Single substitutions in a minibinder against a hydrolase

Target hydrolase: MIPFKGVLFDMDGVLVDNNRFHRQAWKETAKELLGLDLSEHDLDTKVDGGRNPEIQERLTGKKPTPEEAQHLHNFKEDLYRKAAKGNMQEVAGLSAYLQLLQDAGIPYAMVTSADRVNVEFGLTELGLSHAFPLRIMGEDVQNGKPHPEPYLKGAALLGFDPRDCLVHEDAIFGVQSGVNSGATVCALSTTQTEEKLREAGAKWVVRDFLEWMREVGSQ

Starting binder: GKKYLKRVVLVFFDEEGNVAIVVGHKEIKDEDDDEGEEELEEEVQKTIDEMKKKHPNIEVLIFEFED

All structures and binding outcomes described here were predicted from models of the complex, and none was measured.

Round 1. When glycine 17 to glutamate was put into the binder, predicted affinity for the target rose. Gly17, in a loop, had made no lasting contact, whereas Glu17 rested against the target's Leu210, presumably through the hydrocarbon part of its side chain. The binder's Arg7 also gained packing against target Ala104, and its Phe63 against target Ile2, although its Ile62 lost a hydrogen bond to target Ser218. The added packing may have outweighed that loss. Glu17 was carried forward.

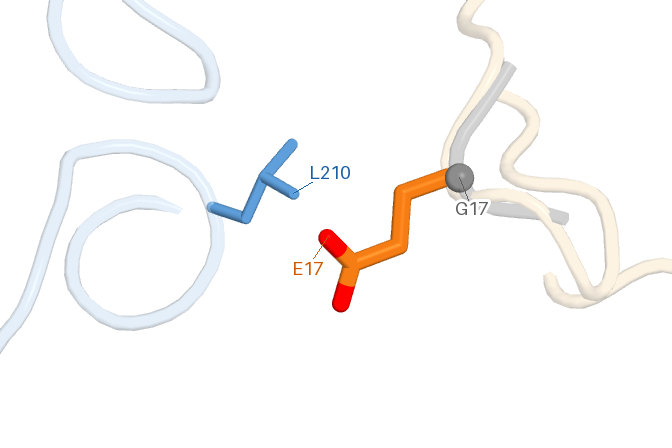
Glycine 17 to glutamate beside target Leu210, with the old side chain gray, the new one orange and target residues blue. Only one of the repeated predictions is pictured each time, with dashes for its possible hydrogen bonds; the description keeps to bonds found in a majority of the models.

Round 2. Introduced into the running best, arginine 7 to proline produced a loss in predicted binding. Arg7, on the first strand, had hydrogen-bonded to the backbone of the target's Asp103 and Ala104 and lain against Ala104. Pro7 kept none of these contacts, and the binder shifted. Its Leu10 and Phe12 met the target around Ser95, Ala96 and Gln99, while its Val9 left Leu100 and its Phe13 left Leu210 and Met213. Proline cannot donate hydrogen bonds, so an anchor had probably been removed. Arg7 was retained.

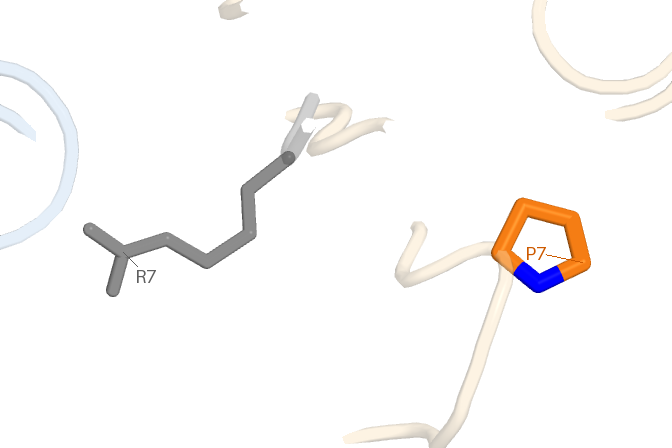
Arginine 7 to proline, with the old binder laid onto the new pose and no target residue near enough to draw.

Round 3. Arginine 7 to glutamate probably impaired binding, according to the model, which could not place the variant reliably. Glutamate, like proline, cannot replace arginine as a donor to backbone carbonyls, and it would bring a negative charge near the target's Asp103. The two results suggested that this site favored a long hydrogen-bond donor, and Arg7 stayed.

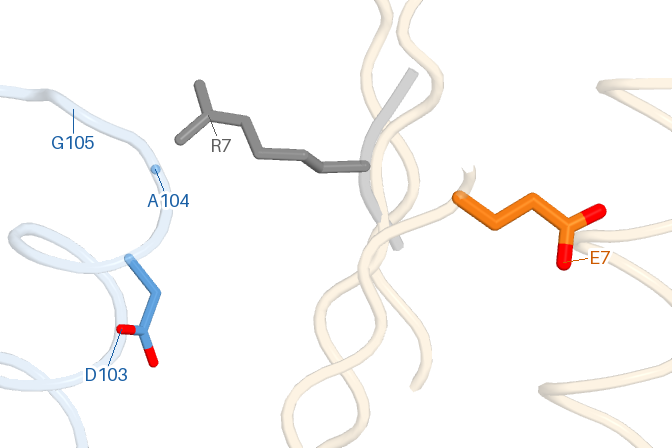
Arginine 7 to glutamate, overlaid on the earlier pose beside target Asp103, Ala104 and Gly105.

Round 4. Following phenylalanine 13 to tyrosine, computed affinity increased relative to the running best. Phe13, on the first strand, had lain against Leu210 and Met213 in a target helix. Tyr13 kept Leu210 and exchanged Met213 for Arg214, a polar neighbor that may suit a ring bearing a hydroxyl. The binder's Val9, Val11 and Asn18 gained contacts with target Asp103, Leu100 and Leu210, respectively, while its Glu17 left Leu210 and its Val19 and Ile21 left Ala96. The benefit may therefore have been spread across the interface. Tyr13 joined Glu17 in the running best.

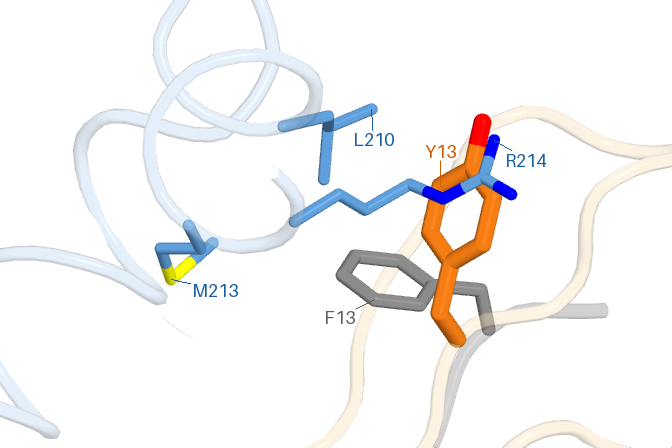
Phenylalanine 13 to tyrosine, with target Leu210, Met213 and Arg214.

Round 5. In the model, tyrosine 13 to aspartate rendered the binder far less sticky toward the target, and no dependable binding arrangement emerged. Although aspartate might in principle pair with the target's Arg214, it is short and offers little nonpolar surface to Leu210. The ring shared by phenylalanine and tyrosine seemed to matter more than a complementary charge. Tyr13 was kept.

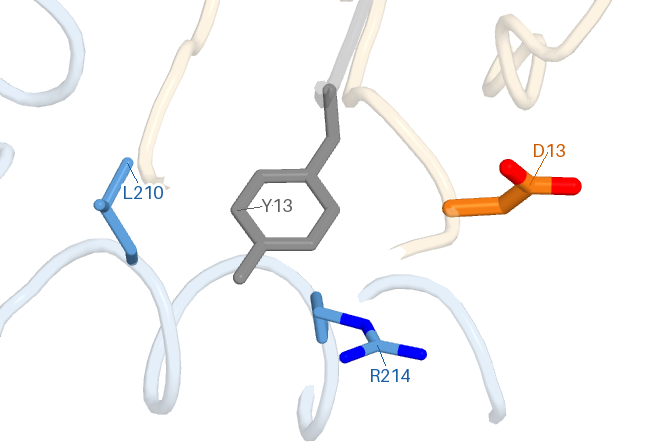
Tyrosine 13 to aspartate, overlaid on the earlier pose near target Leu210 and Arg214.

Round 6. When glycine 24 to proline was put into the binder, predicted affinity fell sharply. Gly24, on the second strand, had used its backbone to hydrogen-bond with the target's Asp103, but the variant's position on the target was uncertain. Proline adds bulk, restricts the backbone and lacks an amide hydrogen, any of which could have hindered so close an approach. Gly24 remained.

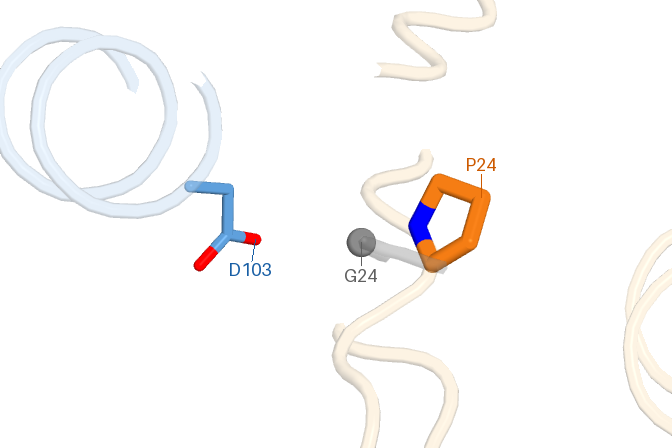
Glycine 24 to proline, next to target Asp103.

Round 7. Introduced into the running best, asparagine 18 to tyrosine produced a large loss in modeled binding. Asn18, also on the second strand, had touched the target's Leu210, and with Tyr18 the complex could not be modeled with confidence. The much larger ring may have crowded the space between the target's helices, though the contacts did not establish a cause. The substitution was discarded.

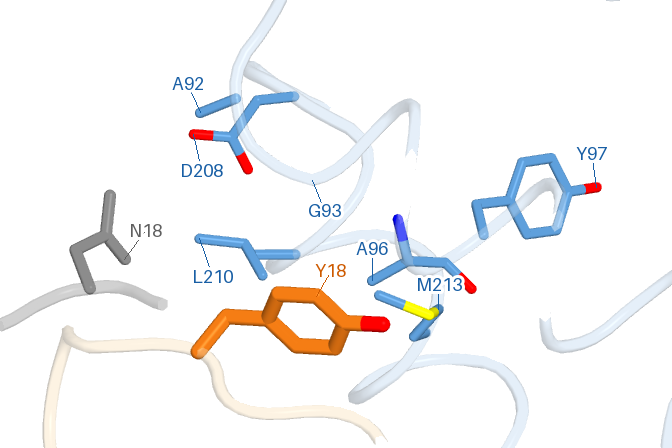
Asparagine 18 to tyrosine, overlaid on the earlier pose among target residues including Ala96, Tyr97, Leu210 and Met213.

Round 8. Phenylalanine 65 to leucine probably impaired binding severely, as the prediction gave no trustworthy placement of the binder. Phe65, on the third strand, had rested on the target's Ala104. Leucine is also hydrophobic, but it is shorter and branched, and may have failed to cover this small residue as a flat ring could. Phe65 was retained.

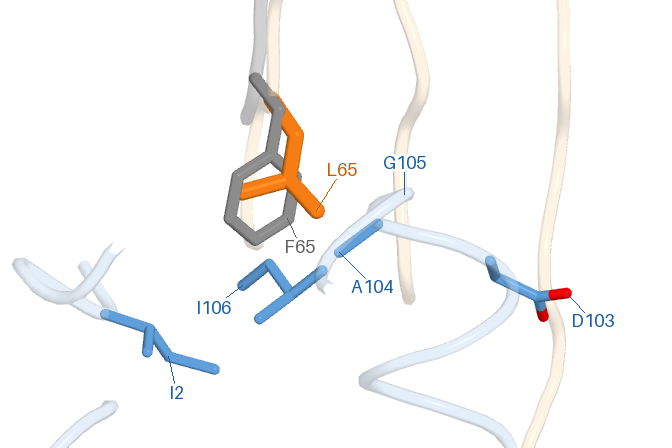
Phenylalanine 65 to leucine, overlaid on the earlier pose near target Ile2, Ala104 and Ile106.

Round 9. Expected affinity following valine 22 to glutamine decreased greatly from that of the running best. Val22, on the second strand, had nestled against Ala96, Gln99 and Leu100 of a target helix, whereas the variant found no convincing fit. Valine is compact and favors strands, and the longer glutamine would probably have buried a polar amide against largely nonpolar surface. Val22 stayed.

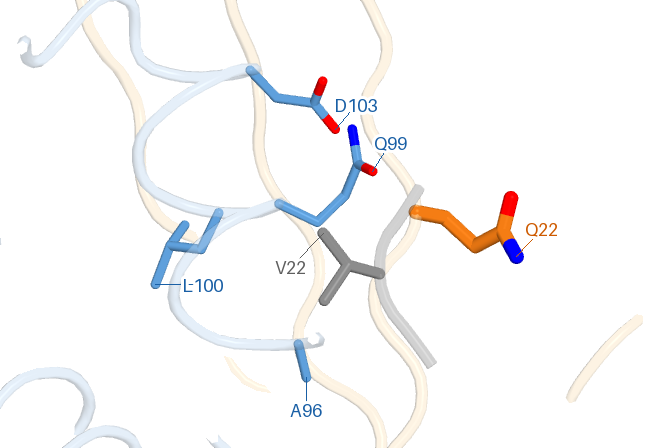
Valine 22 to glutamine, overlaid on the earlier pose beside target Ala96, Gln99, Leu100 and Asp103.

Round 10. Phenylalanine 63 to aspartate rendered the modeled binder much less sticky, leaving its placement unresolved. From the third strand, Phe63 had reached the target's Ile2, Leu100, Val216 and Gly217, a hydrophobic patch assembled from distant parts of the chain. Aspartate would leave much of that patch uncovered, and its charge would be costly to remove from water. Phe63 was kept.

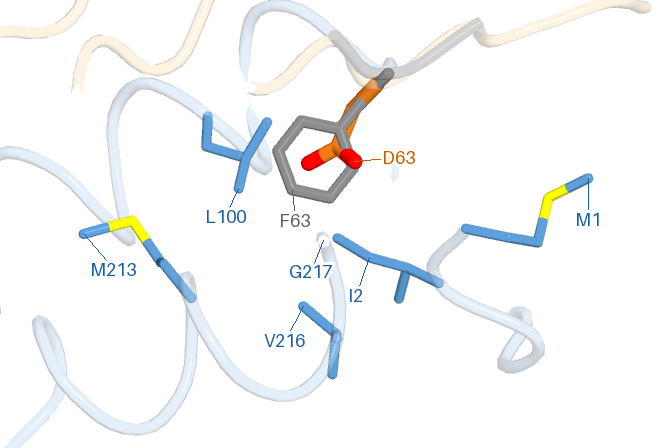
Phenylalanine 63 to aspartate, overlaid on the earlier pose among target residues including Ile2, Leu100, Val216 and Gly217.

Round 11. When leucine 61 to tyrosine was put into the binder, predicted affinity rose markedly. In the running best, Leu61 on the third strand had touched only the target's Arg214. Tyr61 preserved that contact, extended to Gly217 and Gln219 in the target's tail, and hydrogen-bonded to Gln219. A broad ring with a polar tip appeared well matched to this partly polar surface. The gain came even though the binder's Val11 left target Leu100 and its Glu59 lost a salt bridge with Arg214. Tyr61 was carried forward.

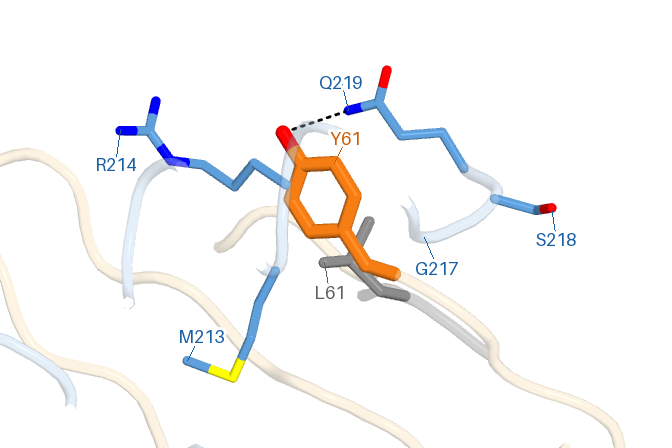
Leucine 61 to tyrosine, with target residues Met213, Arg214 and Gly217 through Gln219.

Round 12. Introduced into the running best, glutamate 59 to aspartate produced essentially no net change in predicted binding. Glu59, on the third strand, had by then only grazed the target's Arg214 and Gln219, and the shorter Asp59 grazed Gln219 alone. The binder's Tyr13 gained a hydrogen bond to Arg214 while its Gly24 lost the one to Asp103. Position 59 seemed peripheral, and the running best kept Glu59.

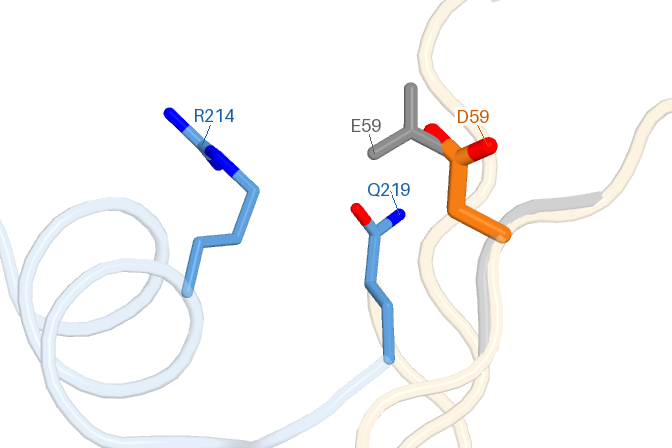
Glutamate 59 to aspartate, near target Arg214 and Gln219.

Round 13. Phenylalanine 65 to methionine probably weakened binding a great deal, the model again yielding no reliable complex. Phe65 had by this stage lain against both Ala104 and Ile106 of the target. Methionine is nonpolar and fairly long, but flexible and narrow. Taken with the leucine result, this suggested that the site called for a rigid, flat ring, and Phe65 remained.

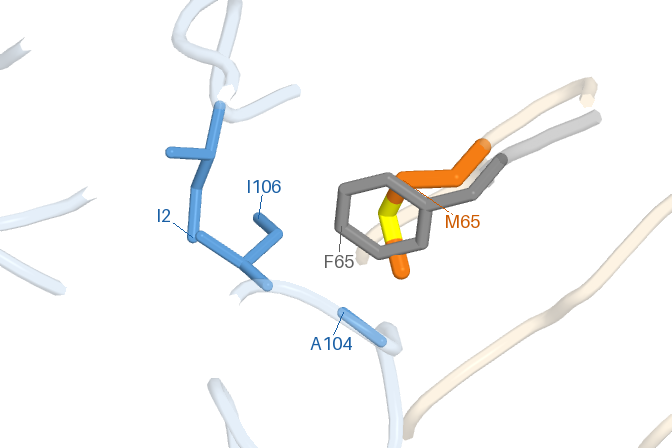
Phenylalanine 65 to methionine, with target Ile2, Ala104 and Ile106.

Round 14. Following glycine 24 to proline, now made in the binder carrying Tyr61, computed affinity decreased steeply against the running best. Gly24 had still been hydrogen-bonded to the target's Asp103, and the variant once more lacked a credible position. The added contacts of Tyr61 evidently did not compensate, so Gly24 was retained.

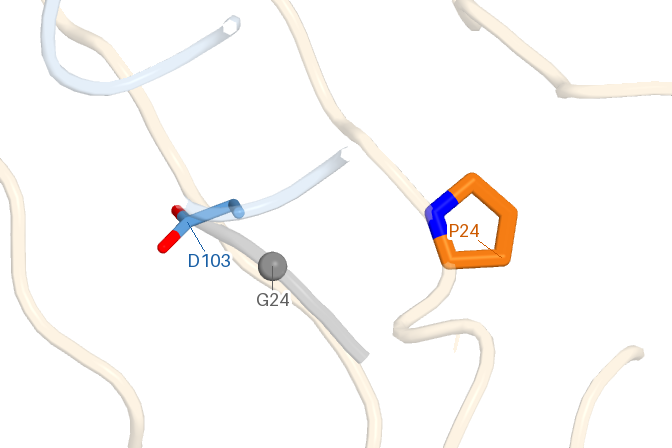
Glycine 24 to proline, overlaid on the earlier pose beside target Asp103.

Round 15. In the prediction, glycine 24 to aspartate rendered the binder far less sticky, with no secure placement on the target. Aspartate keeps the amide hydrogen that proline lacks, but would set a negative charge near the target's Asp103. Since both replacements fared badly, and the hydrogen bond had been lost without net cost in round 12, glycine's small size or backbone freedom may have mattered more than the bond itself. Gly24 was kept.

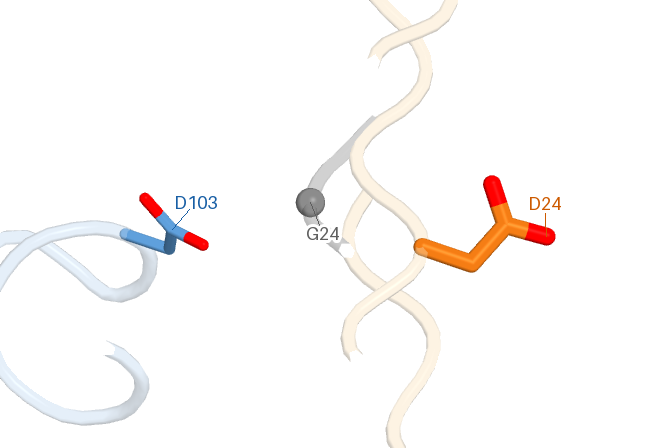
Glycine 24 to aspartate, next to target Asp103.

The best design overall was that of round 11, which combined Glu17, Tyr13 and Tyr61. It had a confidently modeled interface and was predicted to bind far better than the starting binder.

Final binder: GKKYLKRVVLVFYDEEENVAIVVGHKEIKDEDDDEGEEELEEEVQKTIDEMKKKHPNIEVYIFEFED

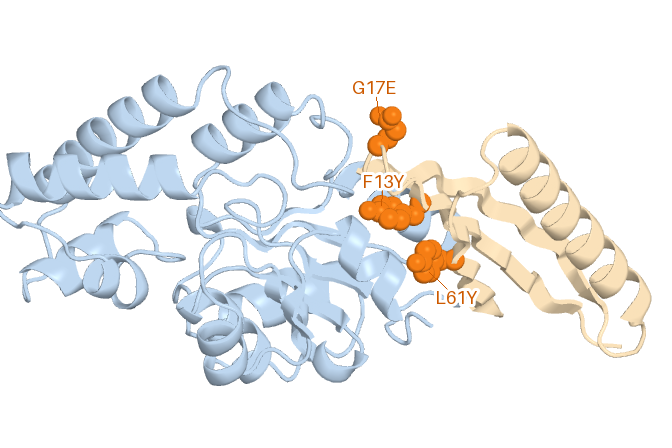
The final complex, with the target pale blue, the binder pale orange and the side chains that differ from the start as orange spheres.

The predictions favored a binder whose strands covered the target's nonpolar surface with aromatic rings and compact hydrophobic side chains. Phe63 lay on Ile2, Leu100, Met213, Val216 and Gly217, and Phe65 on Ala104 and Ile106, while Val9 and Val22 covered Leu100 and Val11 met Met213. Near the target's Arg214 and Gln219, tyrosine was preferred at binder positions 13 and 61. Arg7 and Gly24 provided hydrogen bonds to target Asp103, and the backbone of Ile62 bonded to that of target Ser218. Glutamate was favored over glycine at 17, although its direct contact did not persist, and either acidic residue served at 59. The models disfavored proline or an acidic residue at 7 and 24, aspartate at 13 and 63, glutamine at 22, a bulky ring at 18, and leucine or methionine in place of the ring at 65.